User: The target is the C-terminal domain of a Bacteroidota transcriptional regulatory protein: MSHTGIEQELSHREAEILKRLCENRNQVVNTQNILLDLWGDDSFFNSRSLHVFITKLRHKLSKDERIRIVNVRGIGYKLIIN

The starting antibody Fv is: VH: QVQLQESGPGLVKPSETLSLTCTVSGGSISSRNSMWGWIRQPPGKGLEWIGSIESRGSTQYNPSLKSRVTISVDTSKNQFSLKMNSMTAADTAVYYCAREDAYYDDDDDSPSYFEIVYWGQGTLVTVSS VL: QSALTQPPSVSGAPGQRVAISCTGSSAAIDDLTDVHWYQQLPRTAPKLLIYGNSNRQSGVPDRFSGSQSGTSASLVITGLQPEDEADYFCQSYDYYLTAVVFGTGTKVTVL

The two are predicted to dock like this:
């Protein structure tokens, strides 16, 4: 992600998630892959934590209306620009 | 409906390992959206979550207890278990097994709620020499 | 600190209103977390009362209600009855600790 100010405001976990979504811009990143990579386990608790961090990222990115993080039900998350 | 029953010793010596089993009836421990948990309550005090397990074997533990707790599931017996090492007098409590539910909203792929729907009766475990 | 904070006790006469607060860190209680409430009668296991902030469990009278705002949640009992004398606990999920957390508990006394 090229928004330097956004990276300075992000928690470590938020930054790690955003990095993975940006590397796969416009493609779905599978929830299980994110969970295994960052939490080591795809438990229900970790899945909920991921959702909370995604929602926090949406709030922090909301000033740029071109950027959206969408949930693809049953699959994962996708970062869309424009 | 679903019922949970704790079993195990009521007295444990200091430094020894507590071993408890929860038997689930009226429902399957392999239910996809359920977690199976252990919670304790020292006499006259509040509730402390110990940990939870999914039927697939995935676990989460209270960070303050994680180093000495193991939770396991035996789907063939419809049971899950708690082992807690290095017991001390501070571990004297009523121990509950429980079912925690996870639900998905229409617009949300992540589970939510995590309420504890069913509780066992509780079993007092006293740590004493 | 892993517990949600509740007042140790509240009291009211029959028919009155009592409220129980539950406060936590922003990782334990916020817009995205759910707070659940349990009633524990003497010498019994806790029983689910309110789930998902404000939903009454089946069989729970409508004089019990729950709400959540900011880092705080509240259980309100209107029309207080003698059988409401019990301990009440809130519970949430702390997404940072990845842990279930309980409140410190509140004893409700009916005068």
């Amino acid at each position: 992600m090229s928004h330097t100010g956004i990276e300075q405001e992000l928690s470590h976990r938020e930054a790690e998630i955003l990095k993975r979504l940006c590397e796969n811009r416009n493609q779905v990143v599978n929830t299980q892959n994110i969970l295994l990579d960052l939490w080591g386990d795809d438990s229900f608790f970790n899945s909920r934590s991921l959702h909370v961090f995604i929602t926090k990222l949406r709030h922090k990115l909301s000033k740029d209306e071109r950027i959206r993080i969408v949930n693809v039900r049953g699959i994962g998350y996708k970062l869309i620009i424009n | 409906q679903v019922q949970l029953q704790e079993s195990g010793p009521g007295l444990v010596k200091p430094s020894e390992t507590l071993s408890l089993t929860c038997t689930v009836s009226g429902g399957s421990i392999s239910s996809r959206n359920s977690m199976w948990g252990w919670i304790r309550q020292p006499p006259g005090k509040g509730l402390e979550w110990i940990g939870s397990i999914e039927s697939r074997g995935s676990t989460q533990y209270n960070p303050s207890l994680k180093s000495r707790v193991t939770i396991s599931v035996d789907t063939s017996k419809n049971q899950f278990s708690l082992k807690m090492n290095s017991m001390t007098a501070a571990d004297t409590a009523v121990y509950y097994c429980a079912r925690e539910d996870a639900y998905y909203d229409d617009d949300d792929d992540s589970p939510s709620y995590f309420e504890i729907v069913y509780w066992g009766q509780g079993t007092l475990v006293t740590v004493s020499s | 600190q892993s517990a949600l904070t509740q007042p140790p006790s509240v009291s009211g006469a029959p028919g009155q209103r009592v409220a129980i607060s539950c406060t936590g860190s922003s990782a334990a209680i916020d817009d995205l977390t759910d707070v659940h409430w349990y009633q524990q009668l003497p010498r019994t296991a806790p029983k689910l009362l309110i789930y998902g902030n404000s939903n009454r469990q089946s069989g729970v009278p409508d004089r019990f209600s729950g709400s959540q705002s900011g880092t705080s949640a509240s259980l309100v009992i209107t029309g207080l009855q003698p059988e409401d004398e019990a301990d009440y606990f809130c519970q949430s999920y702390d997404y940072y600790l990845t842990a279930v957390v309980f409140g410190t508990g509140t004893k409700v006394t009916v005068l």

Where do they meet?

Reply: Mainly on a helical stretch of the target from Phe44 to Lys56, flanked by loops bearing Asp41 to Ser43 and Arg73 to Gly74. All structures and binding effects here are computed by a prediction model, not measured in a laboratory. Numbering is sequential along each chain; antibody residues are labelled heavy or light, and the rest are the target's.

User: The first round changes heavy Asp107 to Glu in CDR-H3, where the aspartate makes no lasting contact. What happens?

Reply: It is predicted to improve binding and becomes the running best. Heavy Glu107 forms a salt bridge with Arg73, probably thanks to its longer reach.

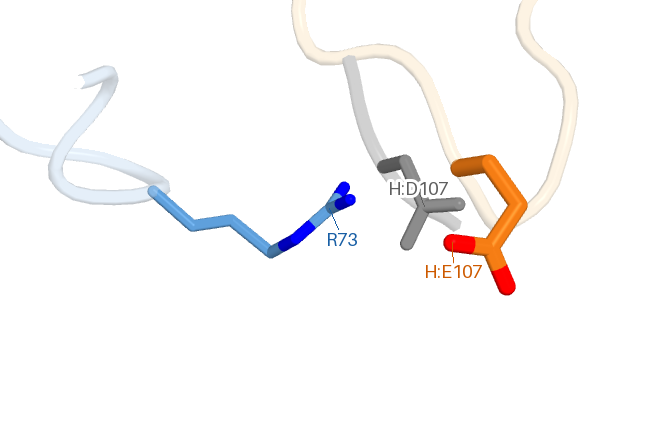
Heavy Asp107 to Glu beside Arg73, with the old side chain gray, the new one orange and target residues blue. The close-ups each come from a single predicted structure, whose polar contacts are dashed; some don't hold up in repeat predictions, and the text doesn't count them.

User: Next is light Thr98 to Ala in CDR-L3. The threonine grazes Trp39, Asn46 and Ser49.

Reply: That ranks far worse, with no reliable pose. Such faint contacts hardly explain it; the threonine may support its loop's shape.

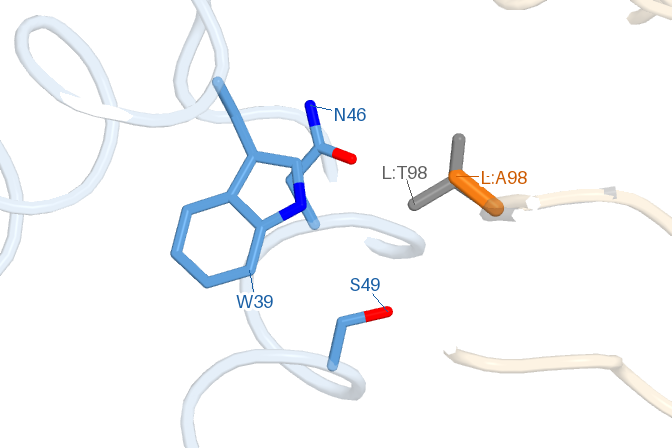
Light Thr98 to Ala, with Trp39, Asn46 and Ser49.

User: What about heavy Asn33 to Ser with heavy Val117 to Tyr? The first, in CDR-H1, brushes Phe44; the second, in CDR-H3, has no regular contact.

Reply: The pair is predicted to impair binding. Placement becomes uncertain, and this round cannot separate the substitutions.

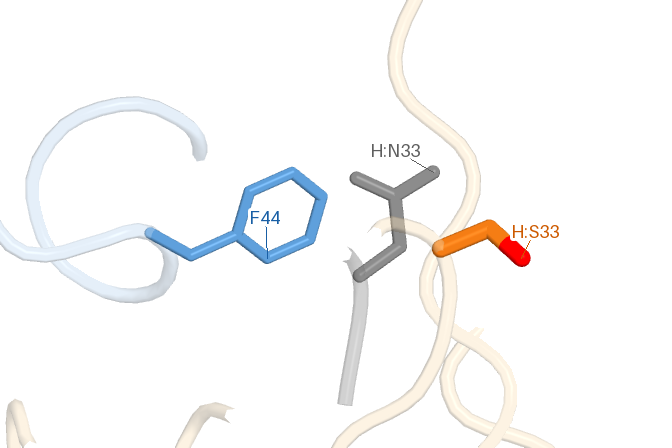
Heavy Asn33 to Ser, with Phe44.

User: And heavy Asp106 to Glu? This CDR-H3 residue hydrogen-bonds to Arg73 through its backbone.

Reply: It ranks far worse, and no dependable pose emerges. Glutamate has the same backbone, so perhaps the shorter side chain helps set the loop's conformation.

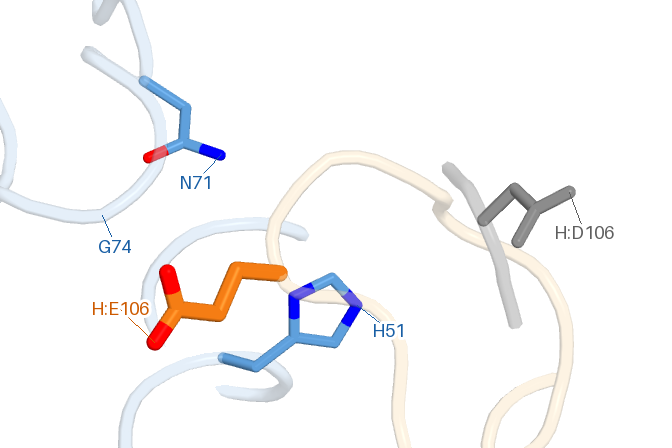
Heavy Asp106 to Glu laid onto the earlier pose, with His51, Asn71 and Gly74.

User: How does heavy Asn33 to Ser fare alone, at the edge of Phe44?

Reply: It ranks about level and is not kept. Serine brushes Phe44 too, suggesting that heavy Tyr117, alone or in combination, causes the earlier loss.

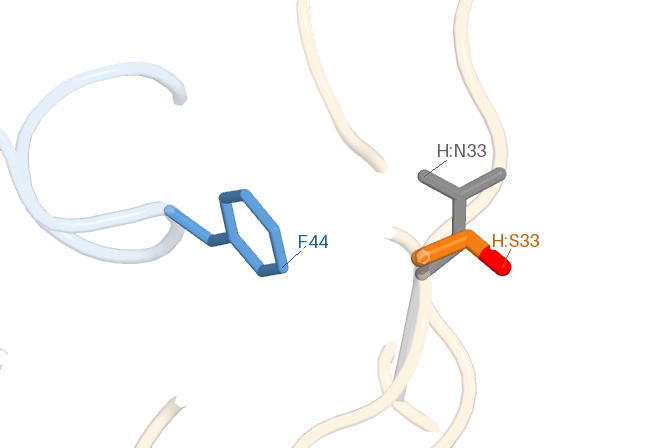
Heavy Asn33 to Ser, with Phe44.

User: Now light Tyr93 to Leu in CDR-L3. The tyrosine lies against Phe45 and Arg48 and hydrogen-bonds to Ser49 and the Phe45 backbone.

Reply: Predicted binding is essentially unchanged, so tyrosine stays. Leucine loses those bonds but retains the packing, and its backbone bonds to Arg48. Heavy Tyr104 gains contact with Ser47, Arg48 and His51 while CDR-H2 loses some with Ser43 and Phe44, so the changes may cancel.

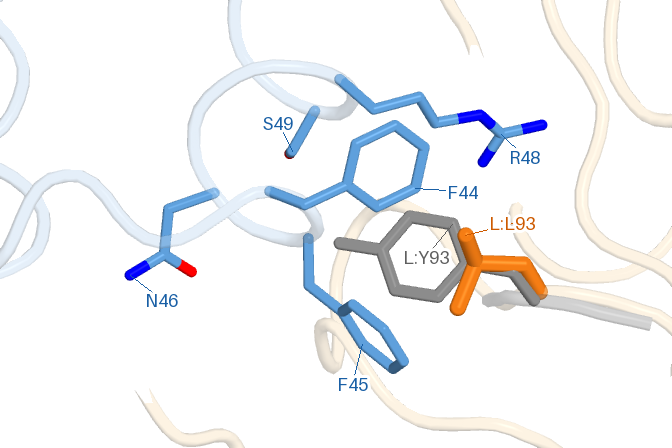
Light Tyr93 to Leu, with Phe45, Arg48 and Ser49.

User: Take heavy Met35 to Ala with light Asp31 to Ser. The CDR-H1 methionine rests on Phe44 and Phe45; the CDR-L1 aspartate has no steady partner.

Reply: Together they rank worse, leaving the pose unresolved. Lost hydrophobic cover over the phenylalanines is plausible, but neither substitution is isolated.

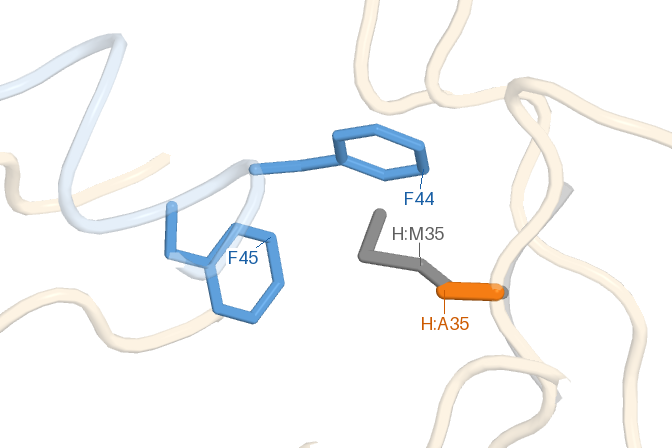
Heavy Met35 to Ala laid onto the earlier pose, with Phe44 and Phe45.

User: What of light Tyr95 to Gly? This CDR-L3 tyrosine contacts Ser49, Val52, Phe53 and Lys56, and its backbone bonds to Ser49.

Reply: Glycine is predicted to impair binding, and the complex is not confidently placed. It likely leaves that surface uncovered and loosens the loop.

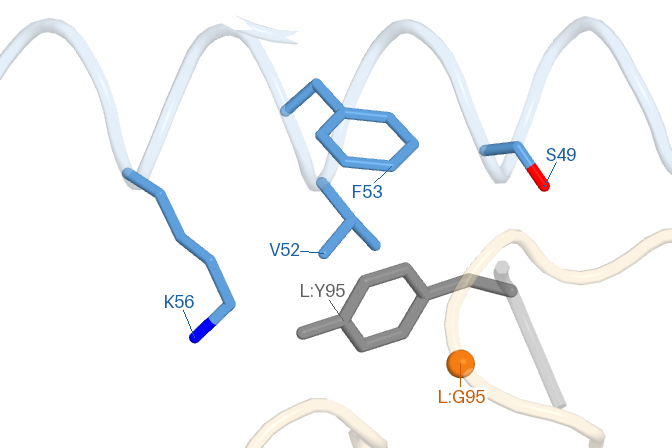
Light Tyr95 to Gly laid onto the earlier pose, with Ser49, Val52, Phe53 and Lys56.

User: Then heavy Phe114 to Met with light Leu32 to Trp? The CDR-H3 phenylalanine meets Phe44, Phe45 and Arg48. The CDR-L1 leucine touches Val52, Thr55 and Lys56, its backbone bonding to Arg48.

Reply: This ranks worse, without a trustworthy pose. Losing an aromatic ring or crowding the helix could each be responsible.

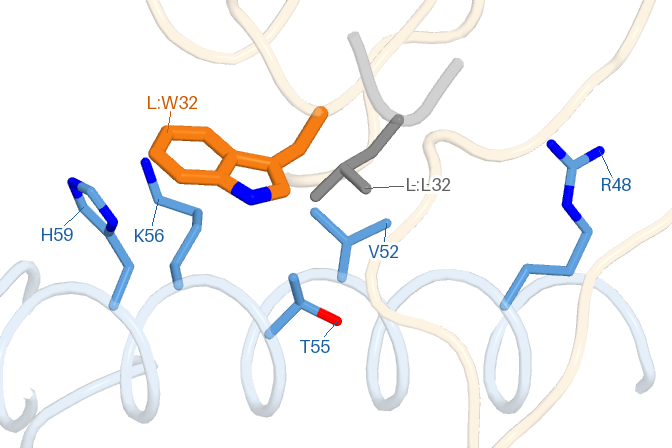
Light Leu32 to Trp, with Arg48, Val52, Thr55 and Lys56.

User: And heavy Phe114 to Trp, against the same Phe44, Phe45 and Arg48?

Reply: It is predicted to impair binding greatly. No clear pose remains, suggesting a space that fits phenylalanine too closely for a larger ring.

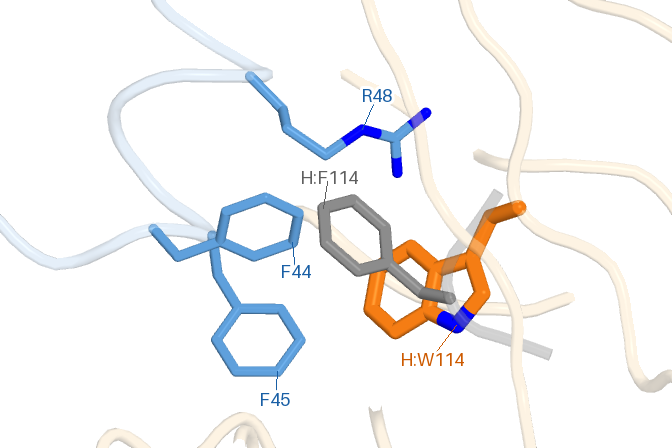
Heavy Phe114 to Trp, with Phe44, Phe45 and Arg48.

User: How about heavy Ser110 to His in CDR-H3, where serine sits against His51?

Reply: That ranks worse. Histidine makes no stable contact, and neighbouring residues lose their bonds to Arg73 and Gly74 and some packing on Phe44. Although heavy Ser52 gains contact with Phe45, the added bulk seems to displace the loop.

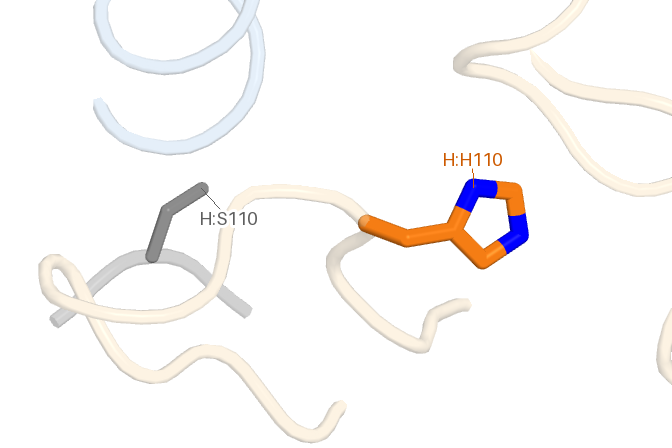
Heavy Ser110 to His, with the old binder laid onto the new pose and no target residue near enough to draw.

User: Next, light Tyr93 to Ala, at the position contacting Phe45, Arg48 and Ser49.

Reply: Alanine ranks far worse and yields no convincing pose. Since leucine is tolerated, lost hydrophobic bulk is the likely cause.

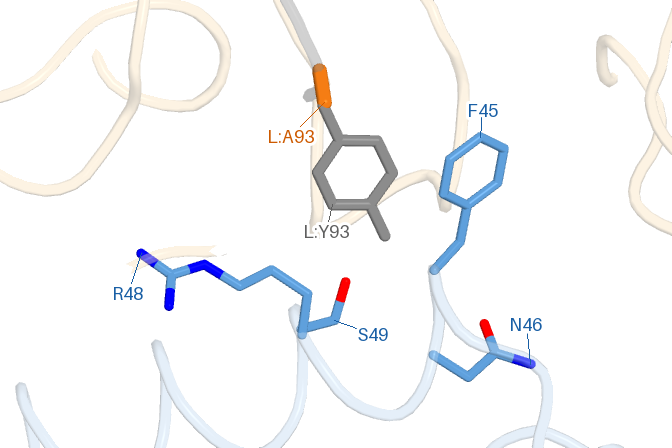
Light Tyr93 to Ala laid onto the earlier pose, with Phe45, Arg48 and Ser49.

User: What does light Asp30 to Arg do? The CDR-L1 aspartate forms a salt bridge with Lys56.

Reply: The reversal is predicted to impair binding. The pose is uncertain, but repulsion from Lys56 presumably replaces attraction.

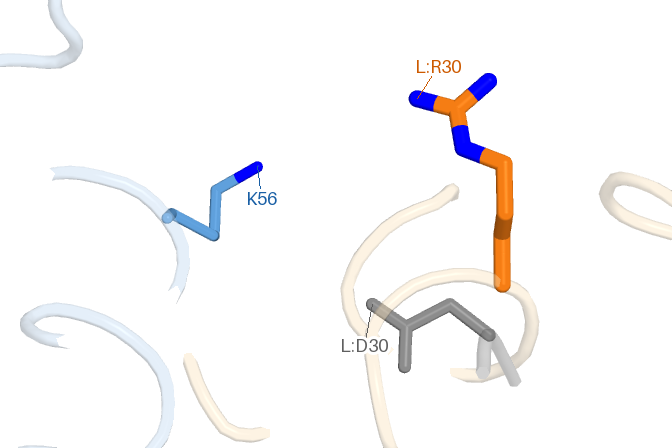
Light Asp30 to Arg, with Lys56.

User: And heavy Ser112 to Arg in CDR-H3, where serine just reaches Arg48?

Reply: It ranks far better and joins heavy Glu107 in the running best. The arginine packs against Arg48 despite their like charges, while heavy Ser58 loses contact with Ser43. Arginines can stack, and nearby CDR-H3 acids might offset the repulsion, but the contacts do not explain so large a gain.

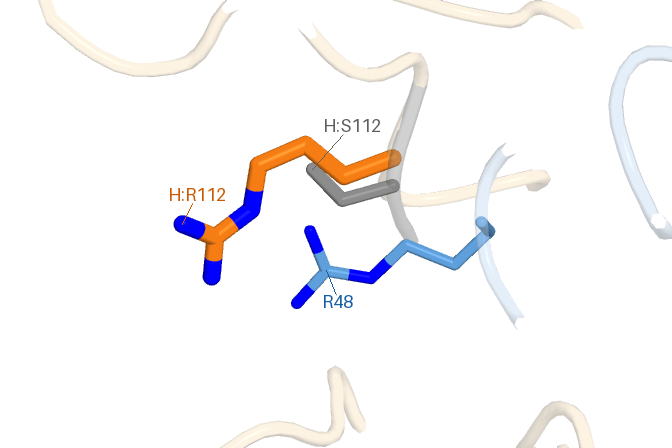
Heavy Ser112 to Arg, with Arg48.

User: Now heavy Ala102 to Thr with light Tyr95 to Val. The CDR-H3 alanine touches Phe44; the tyrosine covers Ser49, Val52, Phe53 and Lys56.

Reply: The pair is predicted to improve binding, and both enter the running best. Threonine keeps Phe44; valine keeps Ser49, Val52 and Phe53 but loses the backbone bond, while light Tyr96 takes over Lys56. Heavy Arg56 gains a salt bridge with Asp41, and heavy Asp108 a backbone bond to His51, although heavy Tyr104 leaves Phe44 and light Tyr93 leaves Arg48. The interface may settle more snugly, but neither substitution can be credited alone.

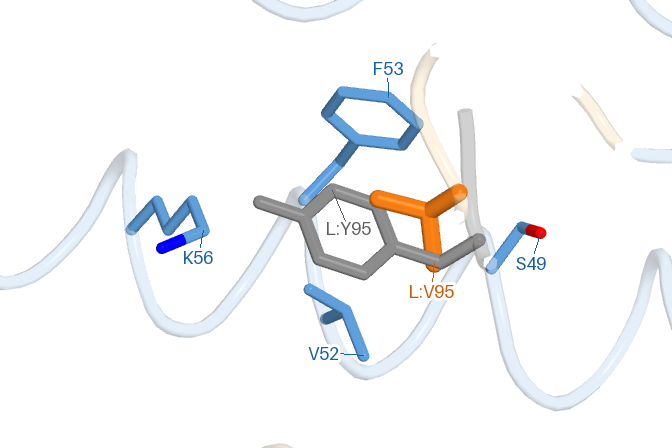
Light Tyr95 to Val, with Ser49, Val52, Phe53 and Lys56.

User: What about heavy Glu54 to Asp in CDR-H2? The glutamate lies along Ser43 and Phe44, bonding to the Phe44 backbone.

Reply: It ranks worse. Aspartate only skims Phe44, apparently too short for the bond. The Asp41 salt bridge and light Tyr96's contact with Lys56 also disappear.

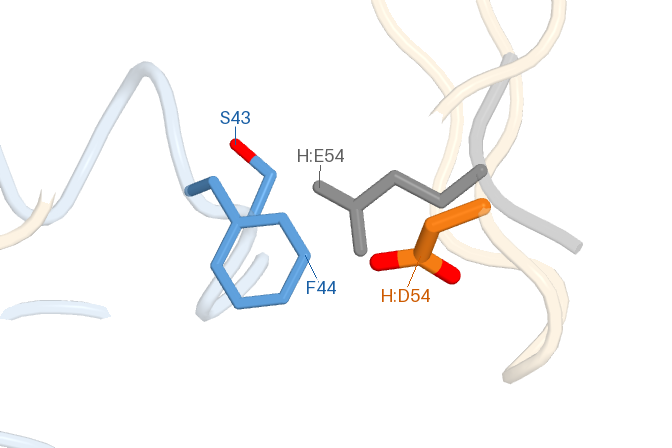
Heavy Glu54 to Asp, with Ser43 and Phe44.

User: And heavy Arg32 to Tyr with heavy Met35 to Phe, both in CDR-H1? The arginine has no consistent contact; the methionine meets Phe44 and Phe45.

Reply: They are predicted to impair binding severely, with no settled pose. A rigid ring may fit poorly where flexible methionine sits, though the tyrosine could also contribute.

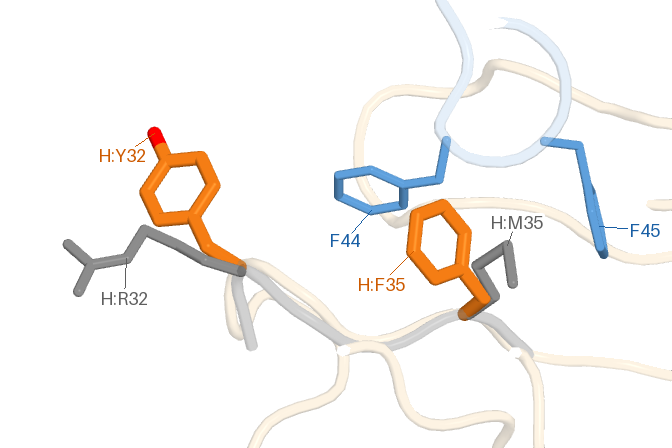
Heavy Met35 to Phe and heavy Arg32 to Tyr laid onto the earlier pose, with Phe44 and Phe45.

User: How does light Tyr93 to Phe fare? The tyrosine now touches Phe45 and hydrogen-bonds to Ser49.

Reply: It ranks worse. Phenylalanine contacts Phe45 and Arg48, and heavy Trp49 gains Phe45, but the Ser49 bond and light Tyr96's contact with Lys56 go. The hydroxyl may help position a ring here; leucine, in an earlier background, manages without one.

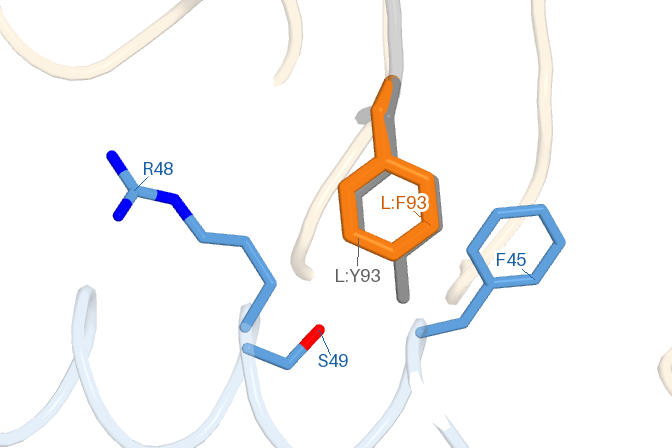
Light Tyr93 to Phe, with Phe45, Arg48 and Ser49.

User: Which design is best overall?

Reply: The one carrying heavy Thr102, heavy Glu107, heavy Arg112 and light Val95. It ranks far better than the start, with a moderately confident predicted interface in which heavy Glu107 no longer shows its salt bridge.

Its sequence is: VH: QVQLQESGPGLVKPSETLSLTCTVSGGSISSRNSMWGWIRQPPGKGLEWIGSIESRGSTQYNPSLKSRVTISVDTSKNQFSLKMNSMTAADTAVYYCAREDTYYDDEDDSPRYFEIVYWGQGTLVTVSS VL: QSALTQPPSVSGAPGQRVAISCTGSSAAIDDLTDVHWYQQLPRTAPKLLIYGNSNRQSGVPDRFSGSQSGTSASLVITGLQPEDEADYFCQSYDVYLTAVVFGTGTKVTVL

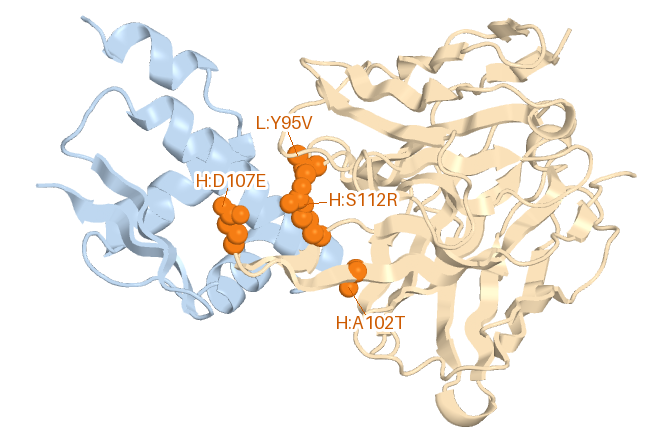
The final complex, with the target pale blue, the antibody pale orange and changed side chains as orange spheres.

User: What does this target want from a binder?

Reply: The predictions favor closely fitted hydrophobic cover over Phe44 and Phe45, supplied by heavy Met35, heavy Phe114 and tyrosine or leucine at light 93. Light Leu32 and a side chain such as valine at light 95 cover the surface around Val52.

Around that core, they favor an acid at light 30 facing Lys56, glutamate's reach at heavy 54, heavy Arg56 facing Asp41 and Asp42, and arginine at heavy 112 against Arg48. The acidic CDR-H3 does best with heavy Asp106, Glu107 and a small residue at heavy 110, and light Thr98 is worth keeping.

They disfavor stripping light 93 or 95 to a minimal side chain, enlarging heavy 110 or 114, and placing positive charge at light 30.